Target, the ClpS core domain-containing adaptor protein from Mesangiospermae: MHSSPPRNLQYQDRRKSQKRKSKKMAPPYRVILHNDNFNKREYVVQVLMKVIPGMTVDNAVNIMQEAHINGLAVVIVCAQADAEQHCMQLRGNGLLSSVEPDGGGC

Starting nanobody, numbered sequentially along its chain: QVQLQESGGGLVQPGGSLRLSCAASGLTDDDGFDSWYRQAPGKERELVATTFDDPGIEQYADSVKGRFTISRDNAKNTVSLQMNSLKPEDTAVYYCNLFQLKDDSYYEYWGQGTQVTVSS

Predicted complex (target, then binder):
């Protein structure tokens, strides 16, 4: 069902507004945290809080839980260069992370 | 019911050392981690060091790596921060913090803070 997938699916109705703006702007990218079975839950929370600017404890816990439940979670949406840097920092701390365009329909 | 109490702050000359301690009472066996934070006047609070129950996992802010060492004594329920080669930039109130996960919730506990002053 449309609301059960990762919270990033709640963006779909907003794609029309962002699509109008994207003709003149670089598209945003999303940093993805993937579930893993070797890092302790509390370590994941601490790394998110250390690495991601503006990360609150509440958001870090929610992201960790979403990745556990759904296999992945969106950590942050930002410009490509920042997203790639955040992904590298997450990977450098032993977490599984990737970057993809935000709202990149096929 | 968890209570944290810091001690060991004080005035020290640049290049000197201090050892902070955080005594905990009322602890549960929930998963979590211990941290030291600091806040200088007019600045945001910043993470200094973190230790996990697994003794091989400790993390430090870049500004203190190689100078500060966090450690935990589980028999005494005490977390310590050994601060060597202190600089005036290390002047701050230092706070002990415990983060714990319980089921789908979390708890965060703070000490009251201890002043560290490095005079130049």
């Amino acid at each position: 069902m449309h609301s059960s997938p990762p919270r990033n699916l709640q963006y779909q109705d907003r794609r029309k507004s962002q699509k109008r703006k994207s003709k003149k702007m670089a598209p945003p990218y999303r940093v993805i945290l993937h579930n893993d079975n070797f890092n302790k839950r509390e370590y994941v929370v601490q790394v998110l809080m250390k690495v991601i600017p503006g990360m609150t404890v509440d958001n870090a816990v929610n992201i960790m839980q979403e990745a556990h439940i759904n296999g992945l979670a969106v950590v942050i949406v930002c410009a490509q260069a920042d997203a790639e840097q955040h992904c590298m920092q997450l990977r450098g701390n032993g977490l599984l992370s990737s970057v993809e365009p935000d709202g990149g329909g096929c | 019911q968890v209570q944290l109490q810091e001690s060991g702050g004080g005035l020290v000359q640049p290049g000197g050392s201090l050892r902070l301690s955080c005594a905990a009472s009322g602890l549960t066996d929930d998963d979590g981690f211990d941290s030291w934070y600091r806040q200088a006047p007019g600045k945001e609070r910043e993470l200094v060091a973190t230790t996990f129950d697994d003794p091989g996992i400790e993390q430090y802010a870049d500004s203190v790596k190689g100078r500060f060492t966090i450690s935990r004594d589980n028999a005494k329920n005490t977390v310590s921060l050994q601060m060597n080669s202190l600089k005036p930039e290390d002047t701050a109130v230092y706070y002990c913090n415990l983060f714990q996960l319980k089921d789908d919730s979390y708890y965060e506990y703070w000490g009251q803070g201890t002043q560290v002053t490095v005079s130049s």

Every structure and binding outcome here is a prediction from a modelled interface, not a measurement.

## Mutant 1: Y106V/E108K

What does Y106V/E108K, in the binder's CDR3, do to affinity relative to the starting design? It raises predicted affinity greatly.

Y106 lies against target V57, D58 and V61 and hydrogen-bonds to D58, whereas V106 rests on target V61 and Q65. E108 only grazes target V57, but K108 forms a salt bridge with target D58. The pose also shifts, moving binder F33 from target E42 and Q46 onto the nonpolar V57 and V61. Charge pairing and hydrophobic packing may both contribute, so neither edit gets sole credit. This mutant becomes the reference, the design that later edits build on and are compared with.

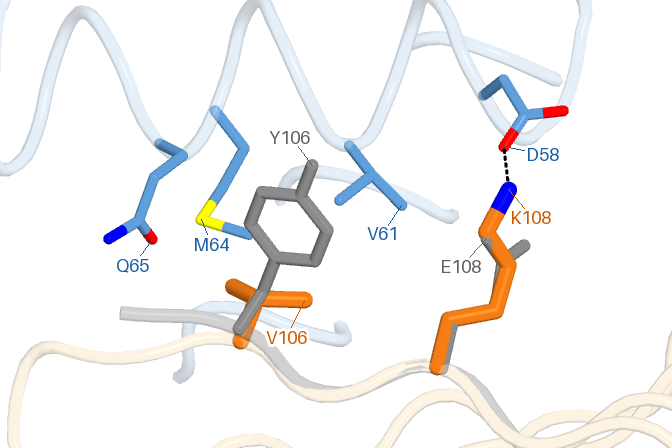
Y106V/E108K near target D58, V61, M64 and Q65, with the old binder laid onto the new pose, old side chains gray, new ones orange and target residues blue. These views use one predicted model apiece and draw its polar contacts as dashes; the description keeps to bonds found in a majority of the models.

## Mutant 2: F52Y

Is the effect of F52Y, in CDR2, positive, negative or null for affinity? It is predicted to be strongly negative.

Binder F52 sits against target V45 and Q46. Tyrosine keeps Q46 but trades V45 for the charged E42, suggesting that its hydroxyl is poorly accommodated beside the valine. The reference keeps F52.

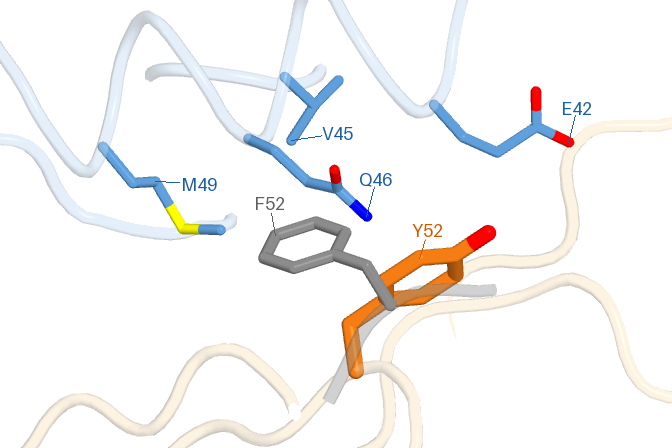
F52Y with target E42, V45, Q46 and M49.

## Mutant 3: V106N

Would V106N, in CDR3, hurt how this binder sticks to the target? Yes, it is predicted to hurt badly.

Valine touches target V61 and Q65, while asparagine keeps only V61, and binder D104 loses its hydrogen bond to target H68. Contacts gained elsewhere do not compensate. A polar amide is probably a poor partner for V61, and the binder retains V106.

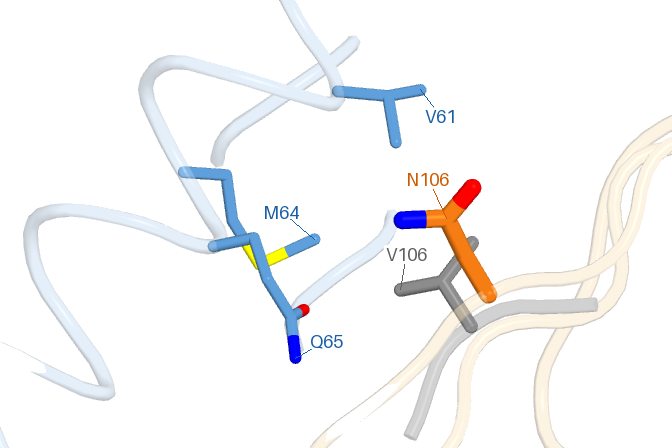
V106N with target V61, M64 and Q65.

## Mutant 4: G32R/D104G

What does G32R/D104G, spanning CDR1 and CDR3, do to affinity? It sharply reduces computed affinity.

Binder G32 makes a backbone hydrogen bond to target E42, which arginine hardly reaches. G104 keeps the backbone bond to target Q65 but lacks the aspartate's bond to target H68. Binder D103 also loses its backbone bond to target R41. Either edit could be responsible, and neither is kept.

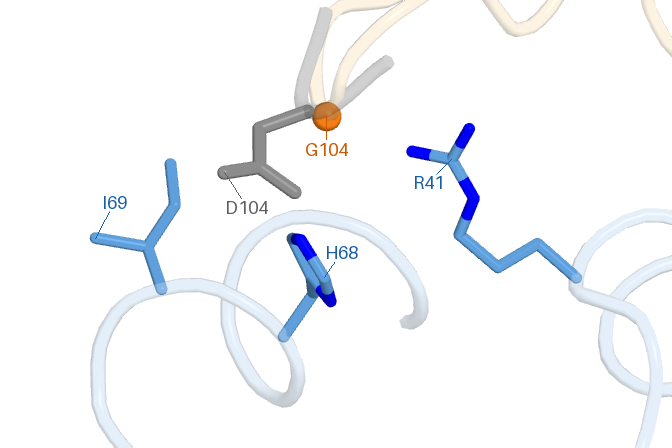
D104G with target R41, H68 and I69.

## Mutant 5: L101R

Is the effect of L101R, in CDR3, positive, negative or null? The predicted effect is large and negative.

Leucine rests against target R41 and E42. The mutant cannot be placed reliably on the target, so its contacts are unknown. A positive charge beside R41, replacing a hydrophobic side chain, is a plausible cause. L101 stays in the reference.

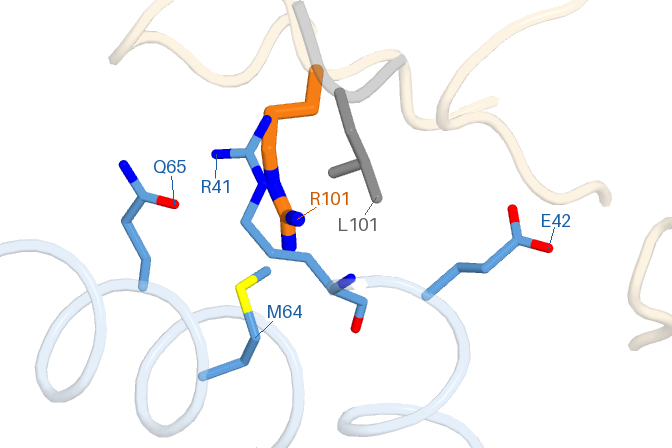
L101R laid onto the earlier design's pose, with target R41, E42, M64 and Q65.

## Mutant 6: V106R

Would V106R weaken the binder's hold? Yes, it is expected to weaken it greatly.

Valine fits against target V61 and Q65, but with arginine no trustworthy binding geometry emerges. Together with V106N, this suggests that the site prefers a compact, nonpolar side chain. The edit is dropped.

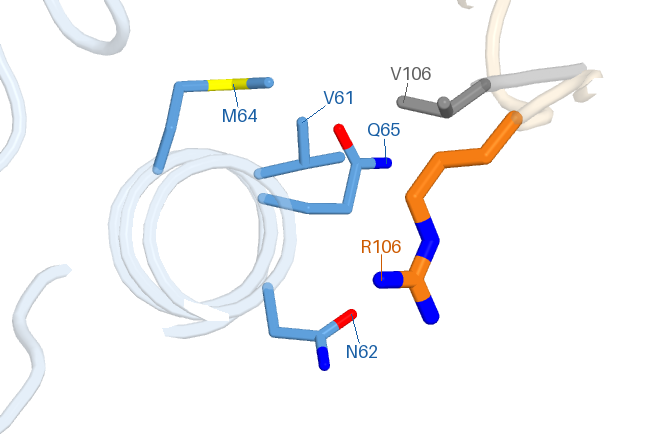
V106R laid onto the earlier design's pose, with target V61, N62, M64 and Q65.

## Mutant 7: D103S

What does D103S, in CDR3, do to affinity? It reduces predicted affinity.

Aspartate and serine both hydrogen-bond to target R41 through their backbone, so the contacts do not explain the loss. The reference keeps D103.

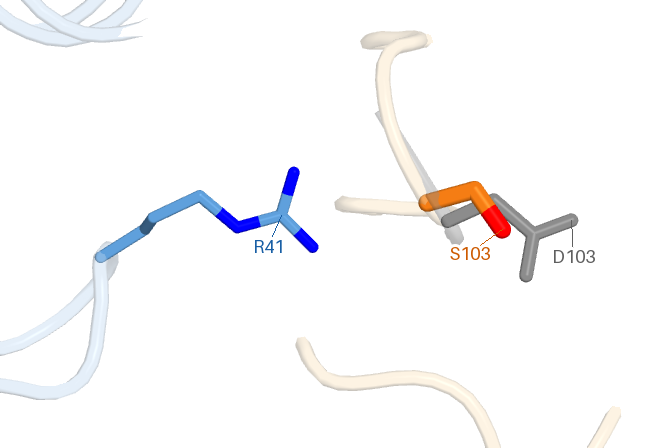
D103S with target R41.

## Mutant 8: F99L/D103R

Is the effect of the CDR3 pair F99L/D103R positive, negative or null? It is computed to be strongly negative.

In the reference, F99 covers target V57 and V61, and the backbone of D103 bonds to target R41. The mutant's placement is too uncertain to read contacts from. Leucine may cover the valines less well, or arginine may repel R41, but the two effects cannot be separated. Both edits are discarded.

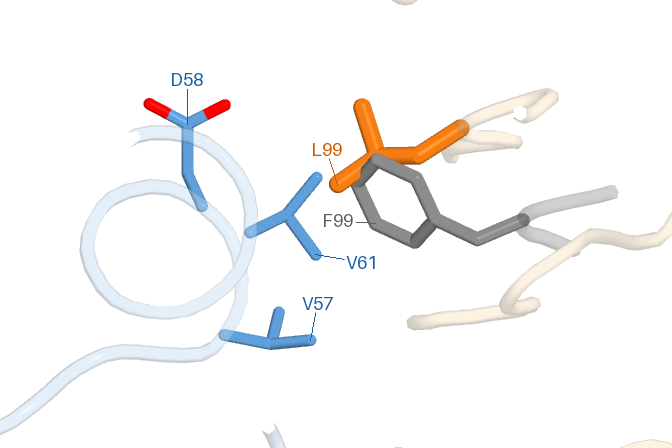
F99L with target V57, D58 and V61.

## Mutant 9: L101F

Would L101F hurt binding? No, it is actually predicted to help a great deal.

Phenylalanine keeps leucine's contacts with target R41 and E42 and also reaches target M64, while binder D104 gains contact with target I69. A broad, uncharged ring probably fills the space between the methionine and the aliphatic stems of R41 and E42 better than leucine or arginine does. This mutant becomes the reference.

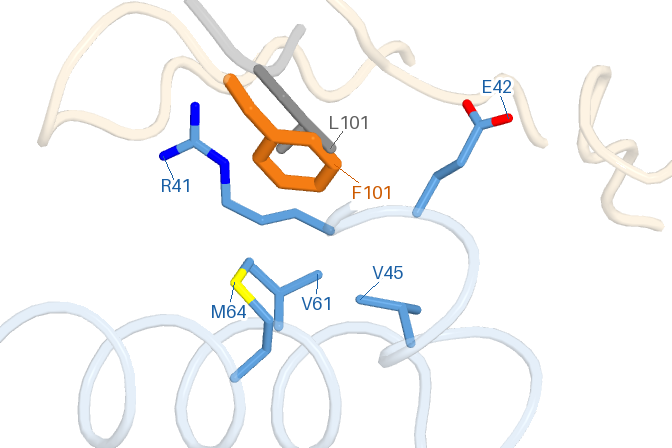
L101F with target R41, E42, V45, V61 and M64.

## Mutant 10: S105Q

What does S105Q, in CDR3, do to affinity? It leaves predicted affinity about the same.

Serine only brushes target R41 and Q65, and glutamine only brushes Q65, so the position appears peripheral. Binder D31 gains hydrogen bonds to the backbone of target R41 and E42, without evident benefit. The reference is unchanged.

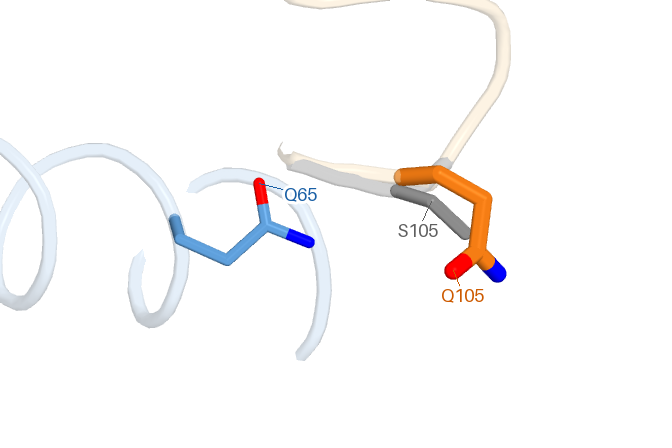
S105Q with target Q65.

## Mutant 11: D54Q

Is the effect of D54Q, in CDR2, positive, negative or null? The predicted effect is essentially null.

Aspartate forms a salt bridge with target K40. Glutamine gives this up, making backbone hydrogen bonds to target E42 and Q46 and leaning on target Y43. The gains and the loss may roughly cancel, and the binder keeps D54.

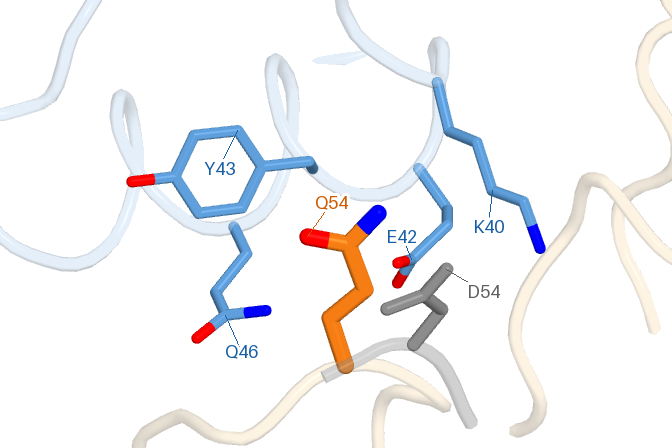
D54Q with target K40, E42, Y43 and Q46.

## Mutant 12: F52G/D53T

Would F52G/D53T, in CDR2, hurt how the binder sticks? Yes, it is predicted to hurt.

In the current reference, F52 spans target E42, V45 and Q46, whereas glycine scarcely meets E42. Threonine hydrogen-bonds to and presses against target E42, which D53 only grazes. Losing the ring may outweigh that gain, although the edits are not tested separately. Neither is carried forward.

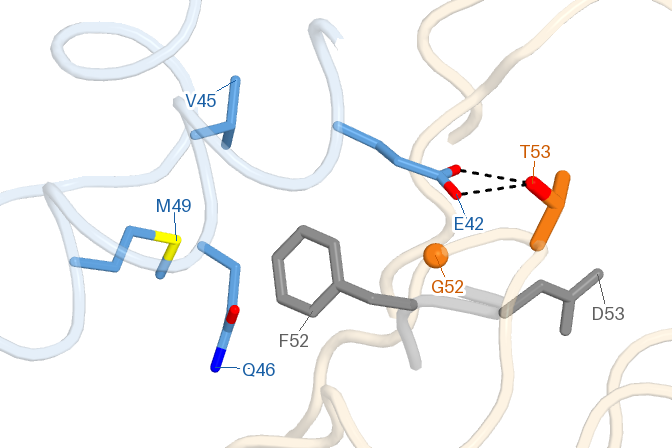
F52G/D53T with target E42, V45, Q46 and M49.

## Mutant 13: D53L/F99M

What does D53L/F99M, across CDR2 and CDR3, do to affinity? It lowers modelled affinity.

Binder position 53 has little contact with target E42 as either residue. F99 touches target V57 and V61, while methionine reaches only V61. Thinner coverage of the valines is a reasonable explanation, but D53L may contribute too. The reference stands.

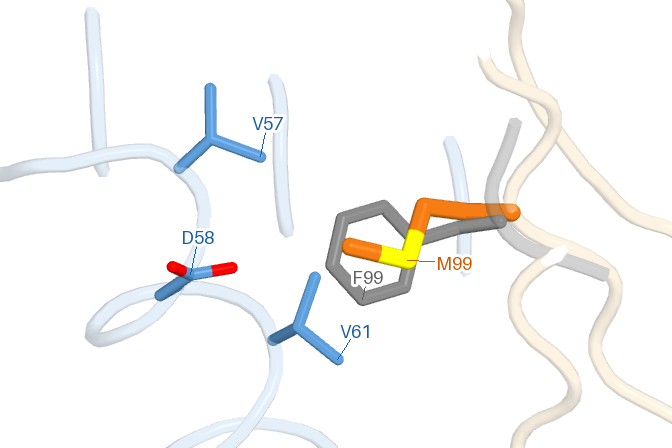
F99M with target V57, D58 and V61.

## Mutant 14: D54N

Is the effect of D54N positive, negative or null? It is computed to be about null.

Asparagine stays against target K40, losing the salt bridge but adding a backbone hydrogen bond to target E42. As with D54Q, the charge seems dispensable when other polar contacts replace it. The edit is not adopted.

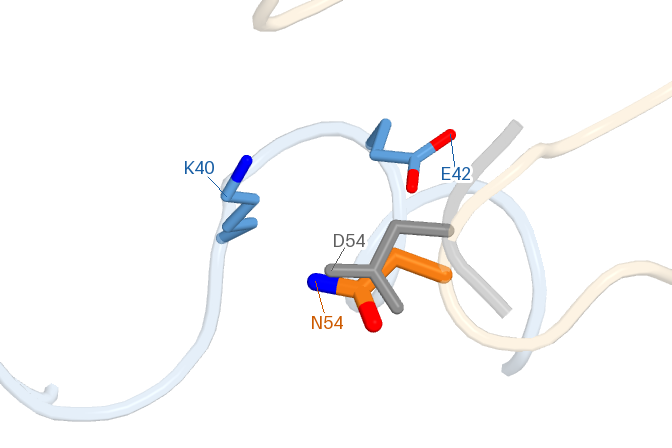
D54N with target K40 and E42.

## Mutant 15: F52L

Would F52L weaken binding? Yes, a large loss is predicted.

Of phenylalanine's contacts with target E42, V45 and Q46, leucine retains only Q46. Tyrosine, glycine and leucine all lose V45, suggesting that the site needs the shape and reach of a plain phenyl ring, beyond hydrophobicity alone. F52 remains in the reference.

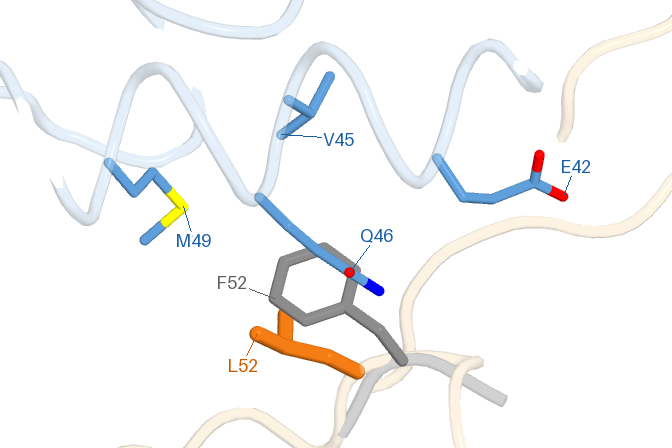
F52L with target E42, V45, Q46 and M49.

## Mutant 16: I57S

What does I57S, in the binder's CDR2, do to affinity? It raises predicted affinity.

Both isoleucine and serine touch target Q46, so the local contacts do not explain the gain. In CDR1, however, binder D30 gains a salt bridge with target K40, and binder D31 settles against target R41 and bonds to its backbone. The smaller residue may let the loops seat differently, though similar D31 contacts appear in mutants that bring no improvement. This mutant becomes the reference.

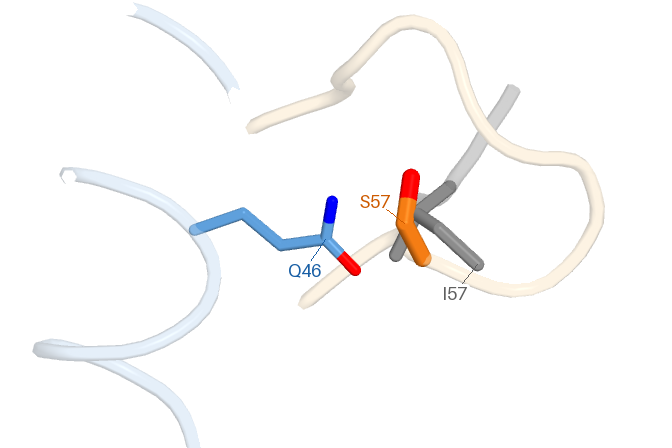
I57S with target Q46.

## Mutant 17: D103H

Is the effect of D103H, in CDR3, positive, negative or null? The prediction is close to null.

Histidine preserves the backbone hydrogen bonds to target R41 and H68. Binder D30 and D31 lose their salt bridges to target K40 and R41 at little apparent cost. Position 103 therefore seems not to require a negative charge, which leaves the loss with serine unexplained. The reference keeps D103.

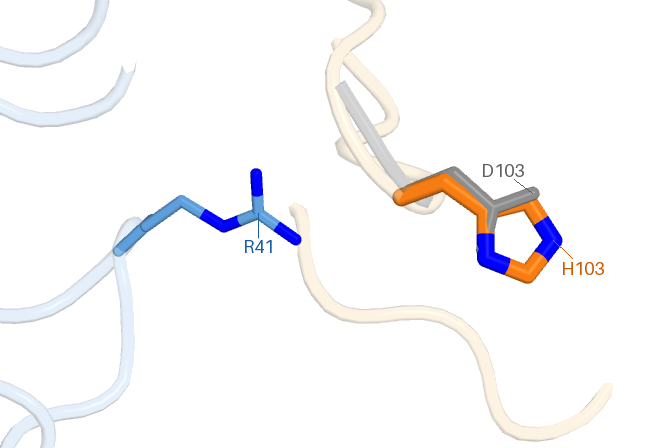
D103H with target R41, the old binder laid onto the new pose.

## What this target wants

The best design overall carries I57S/L101F/Y106V/E108K and is predicted to bind far better than the start.

Final nanobody: QVQLQESGGGLVQPGGSLRLSCAASGLTDDDGFDSWYRQAPGKERELVATTFDDPGSEQYADSVKGRFTISRDNAKNTVSLQMNSLKPEDTAVYYCNLFQFKDDSVYKYWGQGTQVTVSS

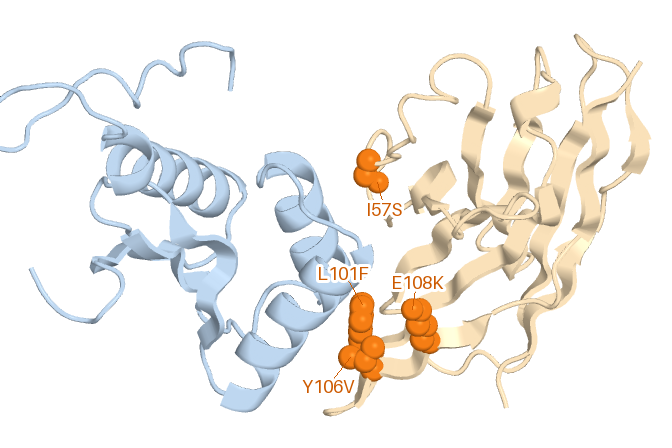
The final complex, with the target pale blue, the binder pale orange and side chains that differ from the start as orange spheres.

The predictions favor a core of binder phenylalanines against the target's helices. F52 covers target E42, V45 and Q46, F99 covers target V57 and V61, and F101 lies among target R41, E42, V61 and M64. Single edits support F52 and F101, while F99 is changed only in pairs and the binder's F33, which shares this surface, is untested.

Around that core, they favor a compact, nonpolar valine at binder position 106 and a small serine at binder position 57. Binder K108 opposite target D58 and binder D104 opposite target H68 also look useful, though neither is isolated. Binder positions 54 and 105 accept the amides tried without predicted gain, and position 103 accepts histidine but not serine.

The predictions disfavor shrinking or hydroxylating binder F52, placing arginine at 101, and placing asparagine or arginine at 106. Extra polar contacts at the rim do not reliably improve predicted binding, so preserving the close nonpolar fit comes first.